# Side-chain edits in a nanobody modelled against a response regulator

The starting design was a nanobody (VHH) directed at a response regulator transcription factor from Pseudomonadota. All structures and binding outcomes described here were computed, not measured.

Target sequence: MKPQAQLTERETEVLRLLVRGFTVNEISAQLNRTKQTISTQKKSAMSKLNARNDFELLQCAQSLGLVS

Starting nanobody: QVQLVESGGGSAQPGGSLRLSCAVSGSISSRNLMGWFRQAPGKQRELVARINSSGSYTNYADSVKGRFTISRDNGWNTVYLQSNSLKPEDSAVYYCNVLSYDARSDKFYTYWGQGTQVTVSS

The two are predicted to dock like this:
């Protein structure tokens, strides 16, 4: 069975910074993307990881070894 | 290359038990989450239970907490769902799912089984 790509490169960037504790505003500034774009990418990552809220998103990322 | 083989579905009476198994063949990253989602007719697919490689992280749907237990055998890349105290509302197709993170490519991959029917008579 062929694997399906779950997150885009841009969504992964956003997730990585969220795991480090950056806010949407800080990520917006760092990546030079609008706050709306960052929020959309965060929501898309959450949906793809089946995380219902920020705490589940962090726990999921932590369990996969994304937390530094 | 990677295949998920589900087993253990079937029919049960209310209050009964079933044990679902999902064996992963092929090579996947050690950084993974294994678990089950379920979908009843006319409803959206929902998370039932999920467990990471070490077993240190588990996540259960509120509706199954205390009744279902997820576990895994690291040597066989097999995940189990012990489903006790079954209710008619647990009737659904149960899908095995693996979410893996490949640190080399920095990519996430998901894998789905074909599904196994669980039917709890009313």
């Amino acid at each position: 069975m062929k694997p399906q790509a779950q997150l885009t490169e841009r969504e992964t960037e956003v997730l990585r910074l969220l795991v480090r504790g950056f806010t949407v505003n800080e990520i917006s500034a760092q990546l030079n993307r609008t706050k709306q774009t960052i929020s959309t990418q965060k929501k898309s990552a959450m949906s793809k990881l089946n995380a219902r809220n920020d705490f589940e998103l962090l726990q999921c990322a932590q369990s996969l070894g994304l937390v530094s | 290359q990677v295949q998920l083989v589900e087993s253990g579905g079937g029919s049960a009476q209310p209050g009964g038990s079933l044990r679902l198994s999902c064996a992963v063949s092929g090579s996947i990253s050690s950084r993974n989450l294994m678990g089950w989602f379920r979908q009843a007719p006319g409803k959206q697919r929902e998370l039932v239970a999920r467990i990471n490689s070490s077993g240190s992280y588990t996540n259960y749907a509120d509706s199954v907490k205390g009744r279902f237990t997820i576990s895994r055998d690291n040597g066989w890349n097999t995940v189990y769902l012990q489903s006790n105290s079954l209710k008619p509302e647990d009737s659904a197709v149960y899908y095995c799912n693996v979410l893996s993170y490949d640190a080399r490519s920095d990519k996430f991959y998901t894998y789905w089984g074909q599904g196994t029917q669980v039917t709890v008579s009313s």

Residues are numbered sequentially along each chain, not by an antibody scheme.

The nanobody sat on a leucine-rich, largely helical surface. From CDR3, F108 lay against target L7, L15, L49, L64 and L66, with binder L99 and Y101 covering parts of the same patch. Binder Y101 also hydrogen-bonded to target R16, which formed a salt bridge with binder D106. In CDR1, R31 and L33 met target L64, while in CDR2, R50 hydrogen-bonded to the backbone of target L49. The end of CDR3 ran alongside the target's N-terminal loop.

Each mutant was made from, and compared with, the best design so far, called the reference.

## 1. Y101->L

In a word, the prediction for Y101->L was worse. The CDR3 tyrosine had hydrogen-bonded to target R16 and rested on L64 and L66. The mutant could not be placed reliably, so it is only an inference that leucine lacked the reach or hydroxyl needed here.

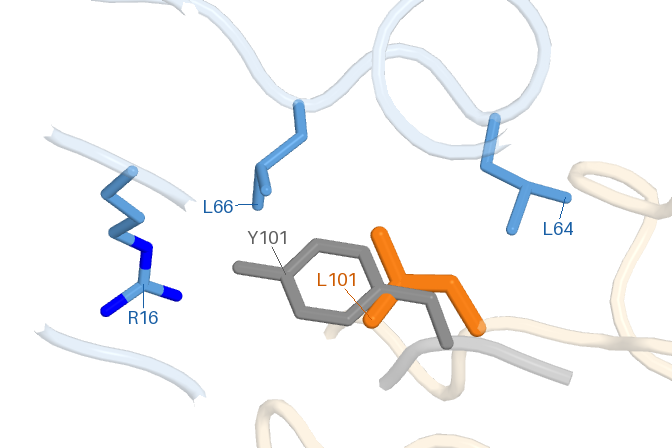
Y101->L near target R16, L64 and L66, with the old side chain gray, the new one orange and target residues blue. These views use one predicted model apiece and draw its polar contacts as dashes; some don't hold up in repeat predictions, and the text doesn't count them.

## 2. L99->P

Following L99->P, the complex was predicted to be less stable. The leucine had contacted target L49 and L64, and no dependable pose emerged without it. Proline is shorter and lacks a backbone NH, so it may have disturbed both the packing and the shape of CDR3.

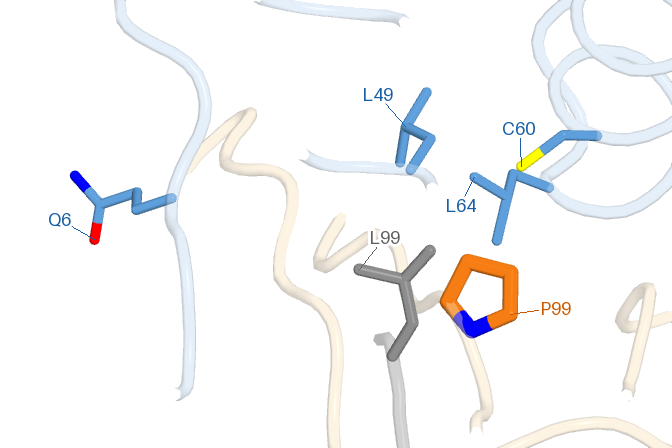
L99->P with target Q6, L49, C60 and L64.

## 3. T110->Y

Per the model, T110->Y probably enhanced recognition of the target, and the mutant became the reference. Threonine had offered only a backbone hydrogen bond with target Q4. Tyrosine kept it, lay against target Q6, and hydrogen-bonded to N50 and the K48 backbone, suggesting that its length brought new polar partners within reach. In the binder framework, D62 gained a salt bridge with target R52, although binder K65 also brought a like charge near that arginine.

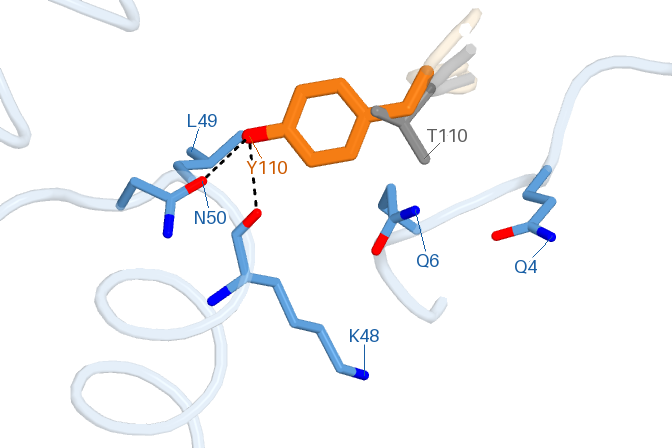
T110->Y with target Q4, Q6, K48, L49 and N50.

## 4. L99->M

L99->M was predicted to be strongly unfavorable for binding. Leucine's contacts with target L49 and L64 gave way to an uncertain pose. Methionine is also nonpolar but is unbranched and more flexible, which suggests that shape mattered here as well as hydrophobicity.

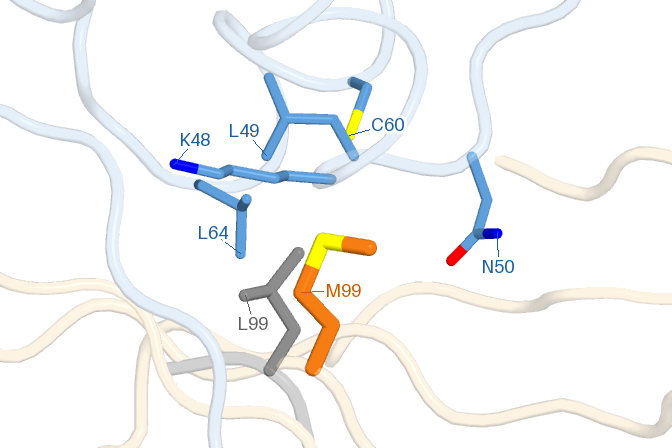
L99->M among target L49, N50, C60 and L64.

## 5. Y101->D

The computed verdict on Y101->D was far worse. In the current reference, the tyrosine lay on target L64 and L66 without its earlier bond to R16. The mutant had no trustworthy pose, but a short, charged side chain would plausibly be a poor partner for those leucines.

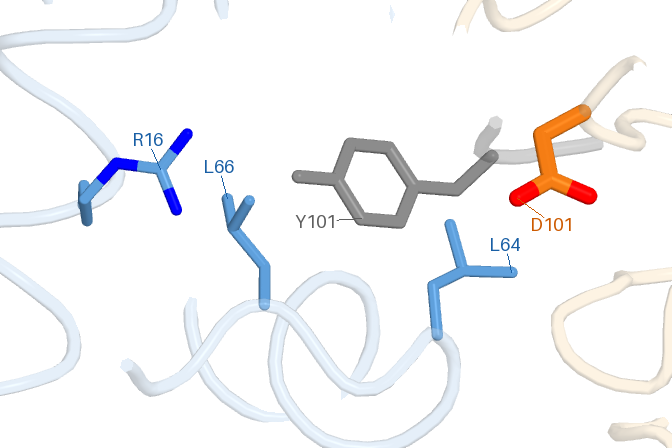
Y101->D laid onto the earlier design's pose, with target R16, L64 and L66.

## 6. D106->E

After D106->E, the modelled complex was less stable. Aspartate had formed a salt bridge with target R16, whereas glutamate only grazed T12 and R16. The links from binder D62 to target R52 and from binder Y110 to target N50 also disappeared, despite gains elsewhere. The extra methylene probably misplaced an otherwise suitable charge.

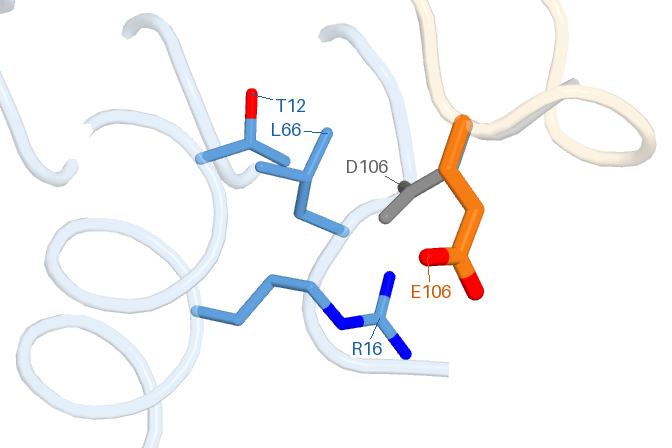
D106->E beside target T12, R16 and L66.

## 7. R31->K

According to the model, R31->K probably improved recognition, and it was carried forward. Lysine kept the contact with target L64 but gave up arginine's hydrogen bond to the G65 backbone. Binder L33 gained packing on target C60 and S63, and binder R50 reached the target N50 backbone. Other contacts lapsed, including that of binder L99 with target L49, so the benefit may have come from a broader resettling of the interface.

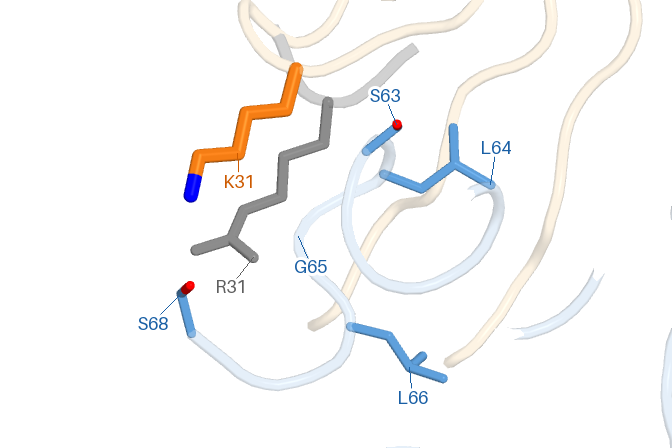
R31->K beside target S63, L64, G65 and L66.

## 8. K107->S

K107->S was computed to be favorable for binding and joined the reference. Lysine had only brushed target Q6, and serine only brushed A5. Nearby, however, binder F108 now bonded backbone to backbone with target Q6, binder Y109 met target K2, and binder L99 regained target L49. A small, neutral residue may have let CDR3 lie more closely along the target's N-terminal loop.

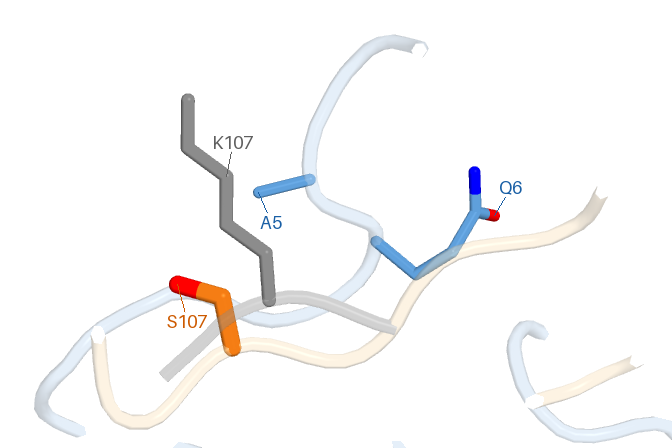
K107->S next to target A5 and Q6.

## 9. S105->D

Put briefly, S105->D was far worse in the prediction. Neither residue made a lasting target contact, so direct interactions did not explain the result. Elsewhere, binder Y60 lost its backbone hydrogen bond to target R52, and binder Y109 left target K2.

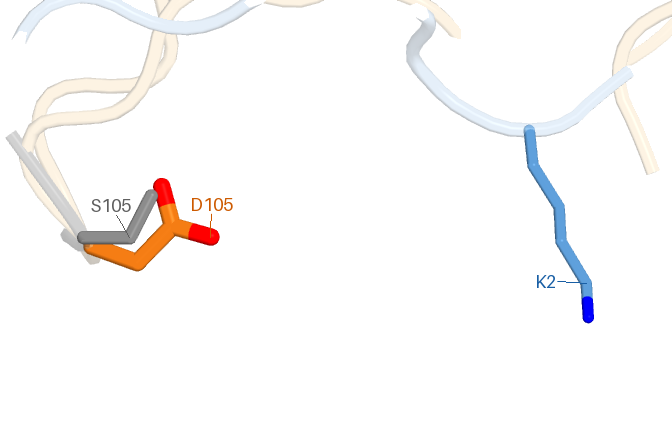
S105->D shown with target K2.

## 10. K31->H

With K31->H, the predicted complex was less stable. Histidine retained lysine's contact with target L64 and added G65, but binder Y60 and Y109 lost their links to target R52 and K2, respectively. A rigid ring may have fitted this helix end less well than a flexible chain.

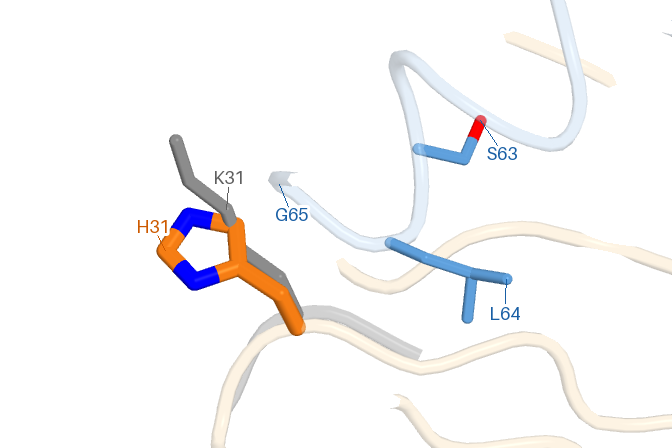
K31->H beside target S63, L64 and G65.

## 11. K31->R

The model indicated that K31->R, a return to the starting residue, probably impaired recognition severely. Arginine stayed on target L64 and restored the bond to the G65 backbone. However, binder R50 lost the target N50 backbone, and binder Y109 lost target K2. As in mutant 7, arginine's additional hydrogen bond did not give the better prediction.

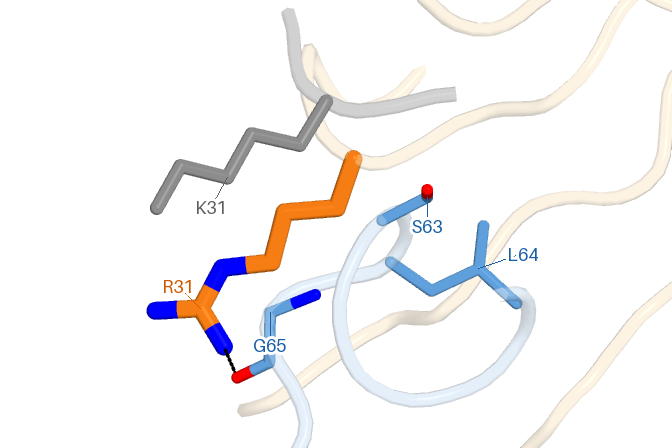
K31->R beside target S63, L64 and G65.

## 12. Y110->F

Y110->F was highly unfavorable for predicted binding. The ring still rested on target Q6, but the hydrogen bonds to target N50 and the K48 and L49 backbones vanished, as did the backbone pairing of binder F108 with target Q6. Because only the hydroxyl was removed, this mutant pointed to that group as central to tyrosine's value.

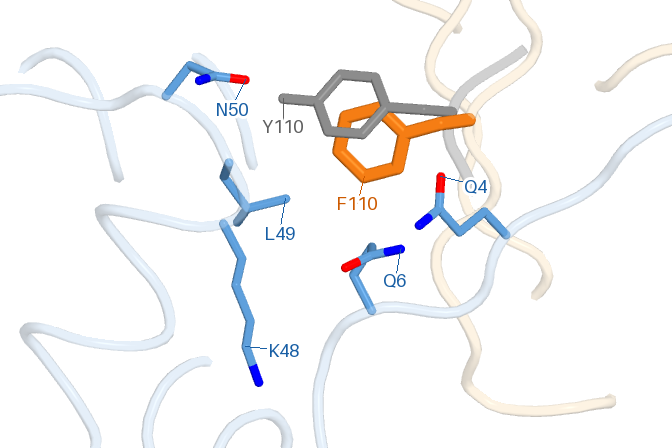
Y110->F with target Q6, K48, L49 and N50.

## 13. S105->V

In one word, the modelled outcome of S105->V was worse. Valine, like serine, had no consistent target contact, and the same binder Y60 and Y109 interactions lapsed as with aspartate. Local contacts gave no explanation, although serine may have suited the loop's conformation better than either replacement.

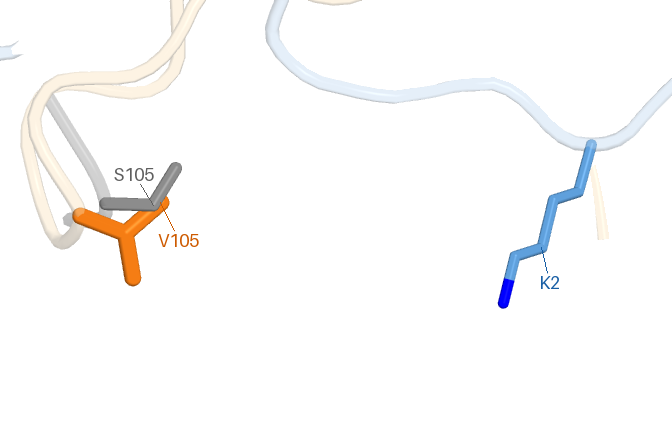
S105->V shown with target K2.

## 14. R50->W

Following R50->W, the complex was predicted to be much less stable. Arginine's hydrogen bonds to the target L49 and N50 backbones were replaced by packing on L49. New contacts appeared nearby, but binder F37 lost target N50 and binder L99 lost target L49. The bulky indole probably served the backbone carbonyls poorly and displaced its neighbors.

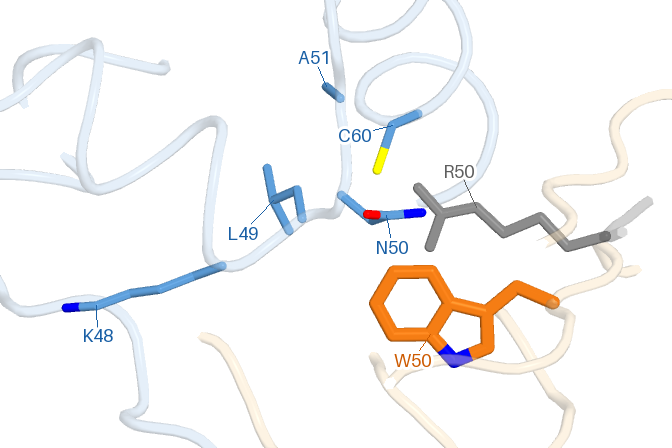
Binder R50->W with target K48, L49, N50, A51 and C60.

## 15. N59->Y

Per the model, N59->Y probably weakened recognition greatly. This CDR2 asparagine had hydrogen-bonded to target R52, whereas tyrosine merely leaned against it. Binder Y60 also lost its bond to that arginine, and binder R50 its bond to target N50. A compact amide appeared to fit this polar region better than a large ring.

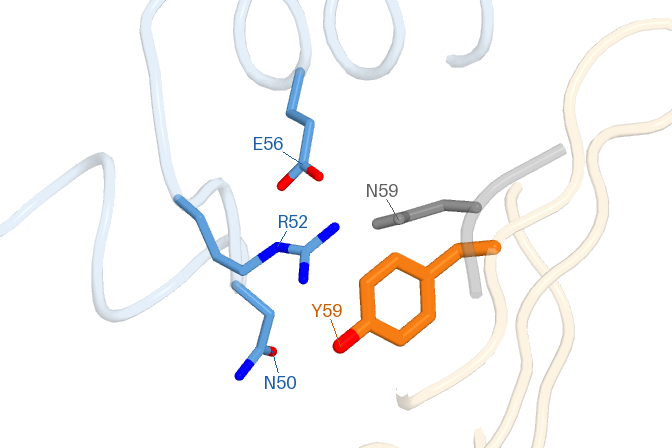
Binder N59->Y with target N50, R52 and E56.

## 16. L99->Y

L99->Y was computed to be very unfavorable for binding. Tyrosine kept the contacts with target L49 and L64 and added a hydrogen bond to N50, but binder F108 came away from target L49, among other losses. The ring may have crowded the patch, consistent with the preference for leucine's shape suggested by proline and methionine.

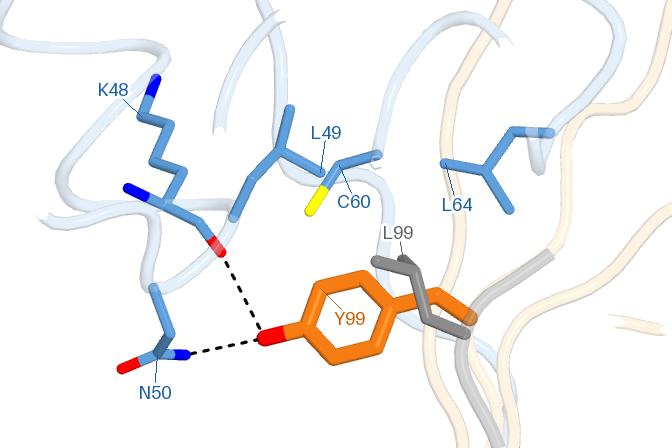
L99->Y among target L49, N50, C60 and L64.

## 17. K31->W

In short, the prediction for K31->W was far worse. Tryptophan touched target G65 as well as L64, but binder Y109 lost target K2 and binder Y110 lost its bond to the target L49 backbone. Accommodating this bulk in CDR1 may have shifted CDR3.

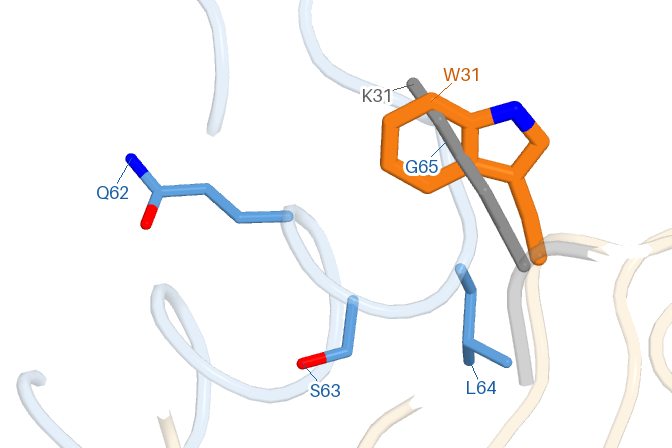
K31->W beside target Q62, S63, L64 and G65.

## 18. Y110->D

After Y110->D, the modelled complex was much less stable. Aspartate hydrogen-bonded to target Q6 but gave up the ring packing there and the bonds to target K48, L49 and N50. Together with threonine and phenylalanine, it suggested that this position needed both reach and a polar tip.

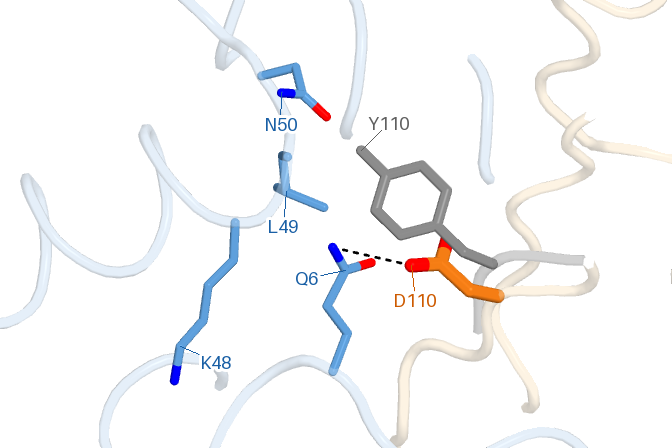
Y110->D with target Q6, K48, L49 and N50.

## 19. K31->Y

By the model's account, K31->Y probably impaired recognition severely. Tyrosine contacted target L64 as lysine had, so the local contacts did not explain the drop. Along CDR3, some contacts formed, but binder F108 lost its backbone pairing with target Q6, and binder Y109 left target K2 and Q4.

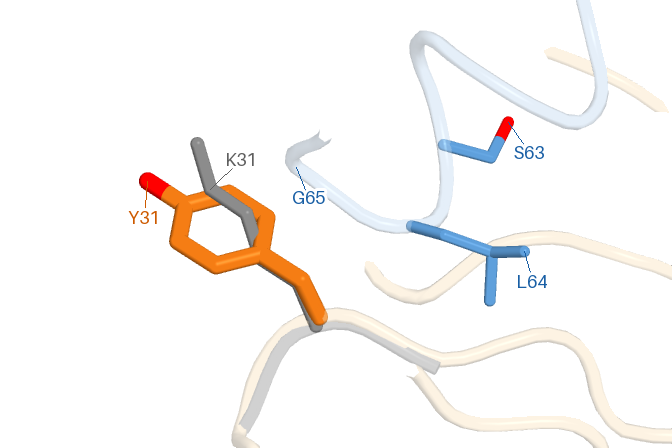
K31->Y beside target S63, L64 and G65.

## The final design and what the target favors

The best design was mutant 8, carrying R31->K + K107->S + T110->Y. It was predicted to bind far better than the starting design, and its interface was modelled with confidence.

Final sequence: QVQLVESGGGSAQPGGSLRLSCAVSGSISSKNLMGWFRQAPGKQRELVARINSSGSYTNYADSVKGRFTISRDNGWNTVYLQSNSLKPEDSAVYYCNVLSYDARSDSFYYYWGQGTQVTVSS

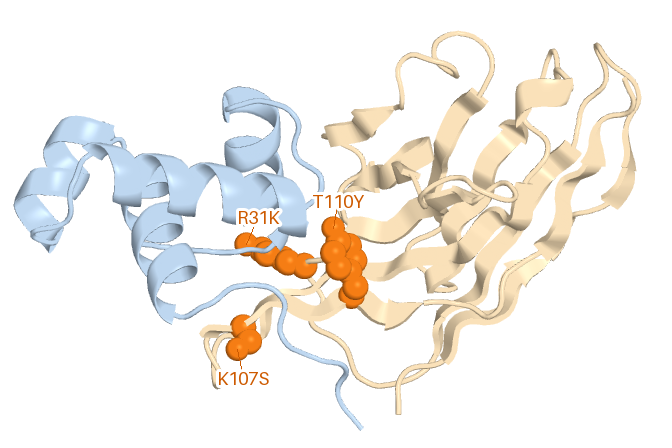
The final complex, with the target pale blue, the binder pale orange and the side chains changed by R31->K + K107->S + T110->Y as orange spheres.

The predictions favored a closely fitted nonpolar cover for the target's leucine patch, supplied by binder L33, L99, Y101 and F108. Leucine at 99 and tyrosine at 101 outperformed every replacement tried. Binder L33 and F108 were never edited, so their importance was inferred from contacts alone.

Around that patch, the predictions favored polar groups of suitable length. These were binder Y110 and R50 for the target's K48 to N50 stretch, binder N59 for target R52, and binder D106 for target R16. At the margins, the preferred binder residues were lysine at 31 and serine at 105 and 107, even though the serines made little or no contact.

The predictions argued against aromatic rings at binder positions 31, 50, 59 and 99, arginine at 31, aspartate at 101, 105 or 110, a longer acid at 106, and removal of the Y110 hydroxyl. An added local contact was not enough to improve predicted binding, and several edits that made one lost interactions elsewhere.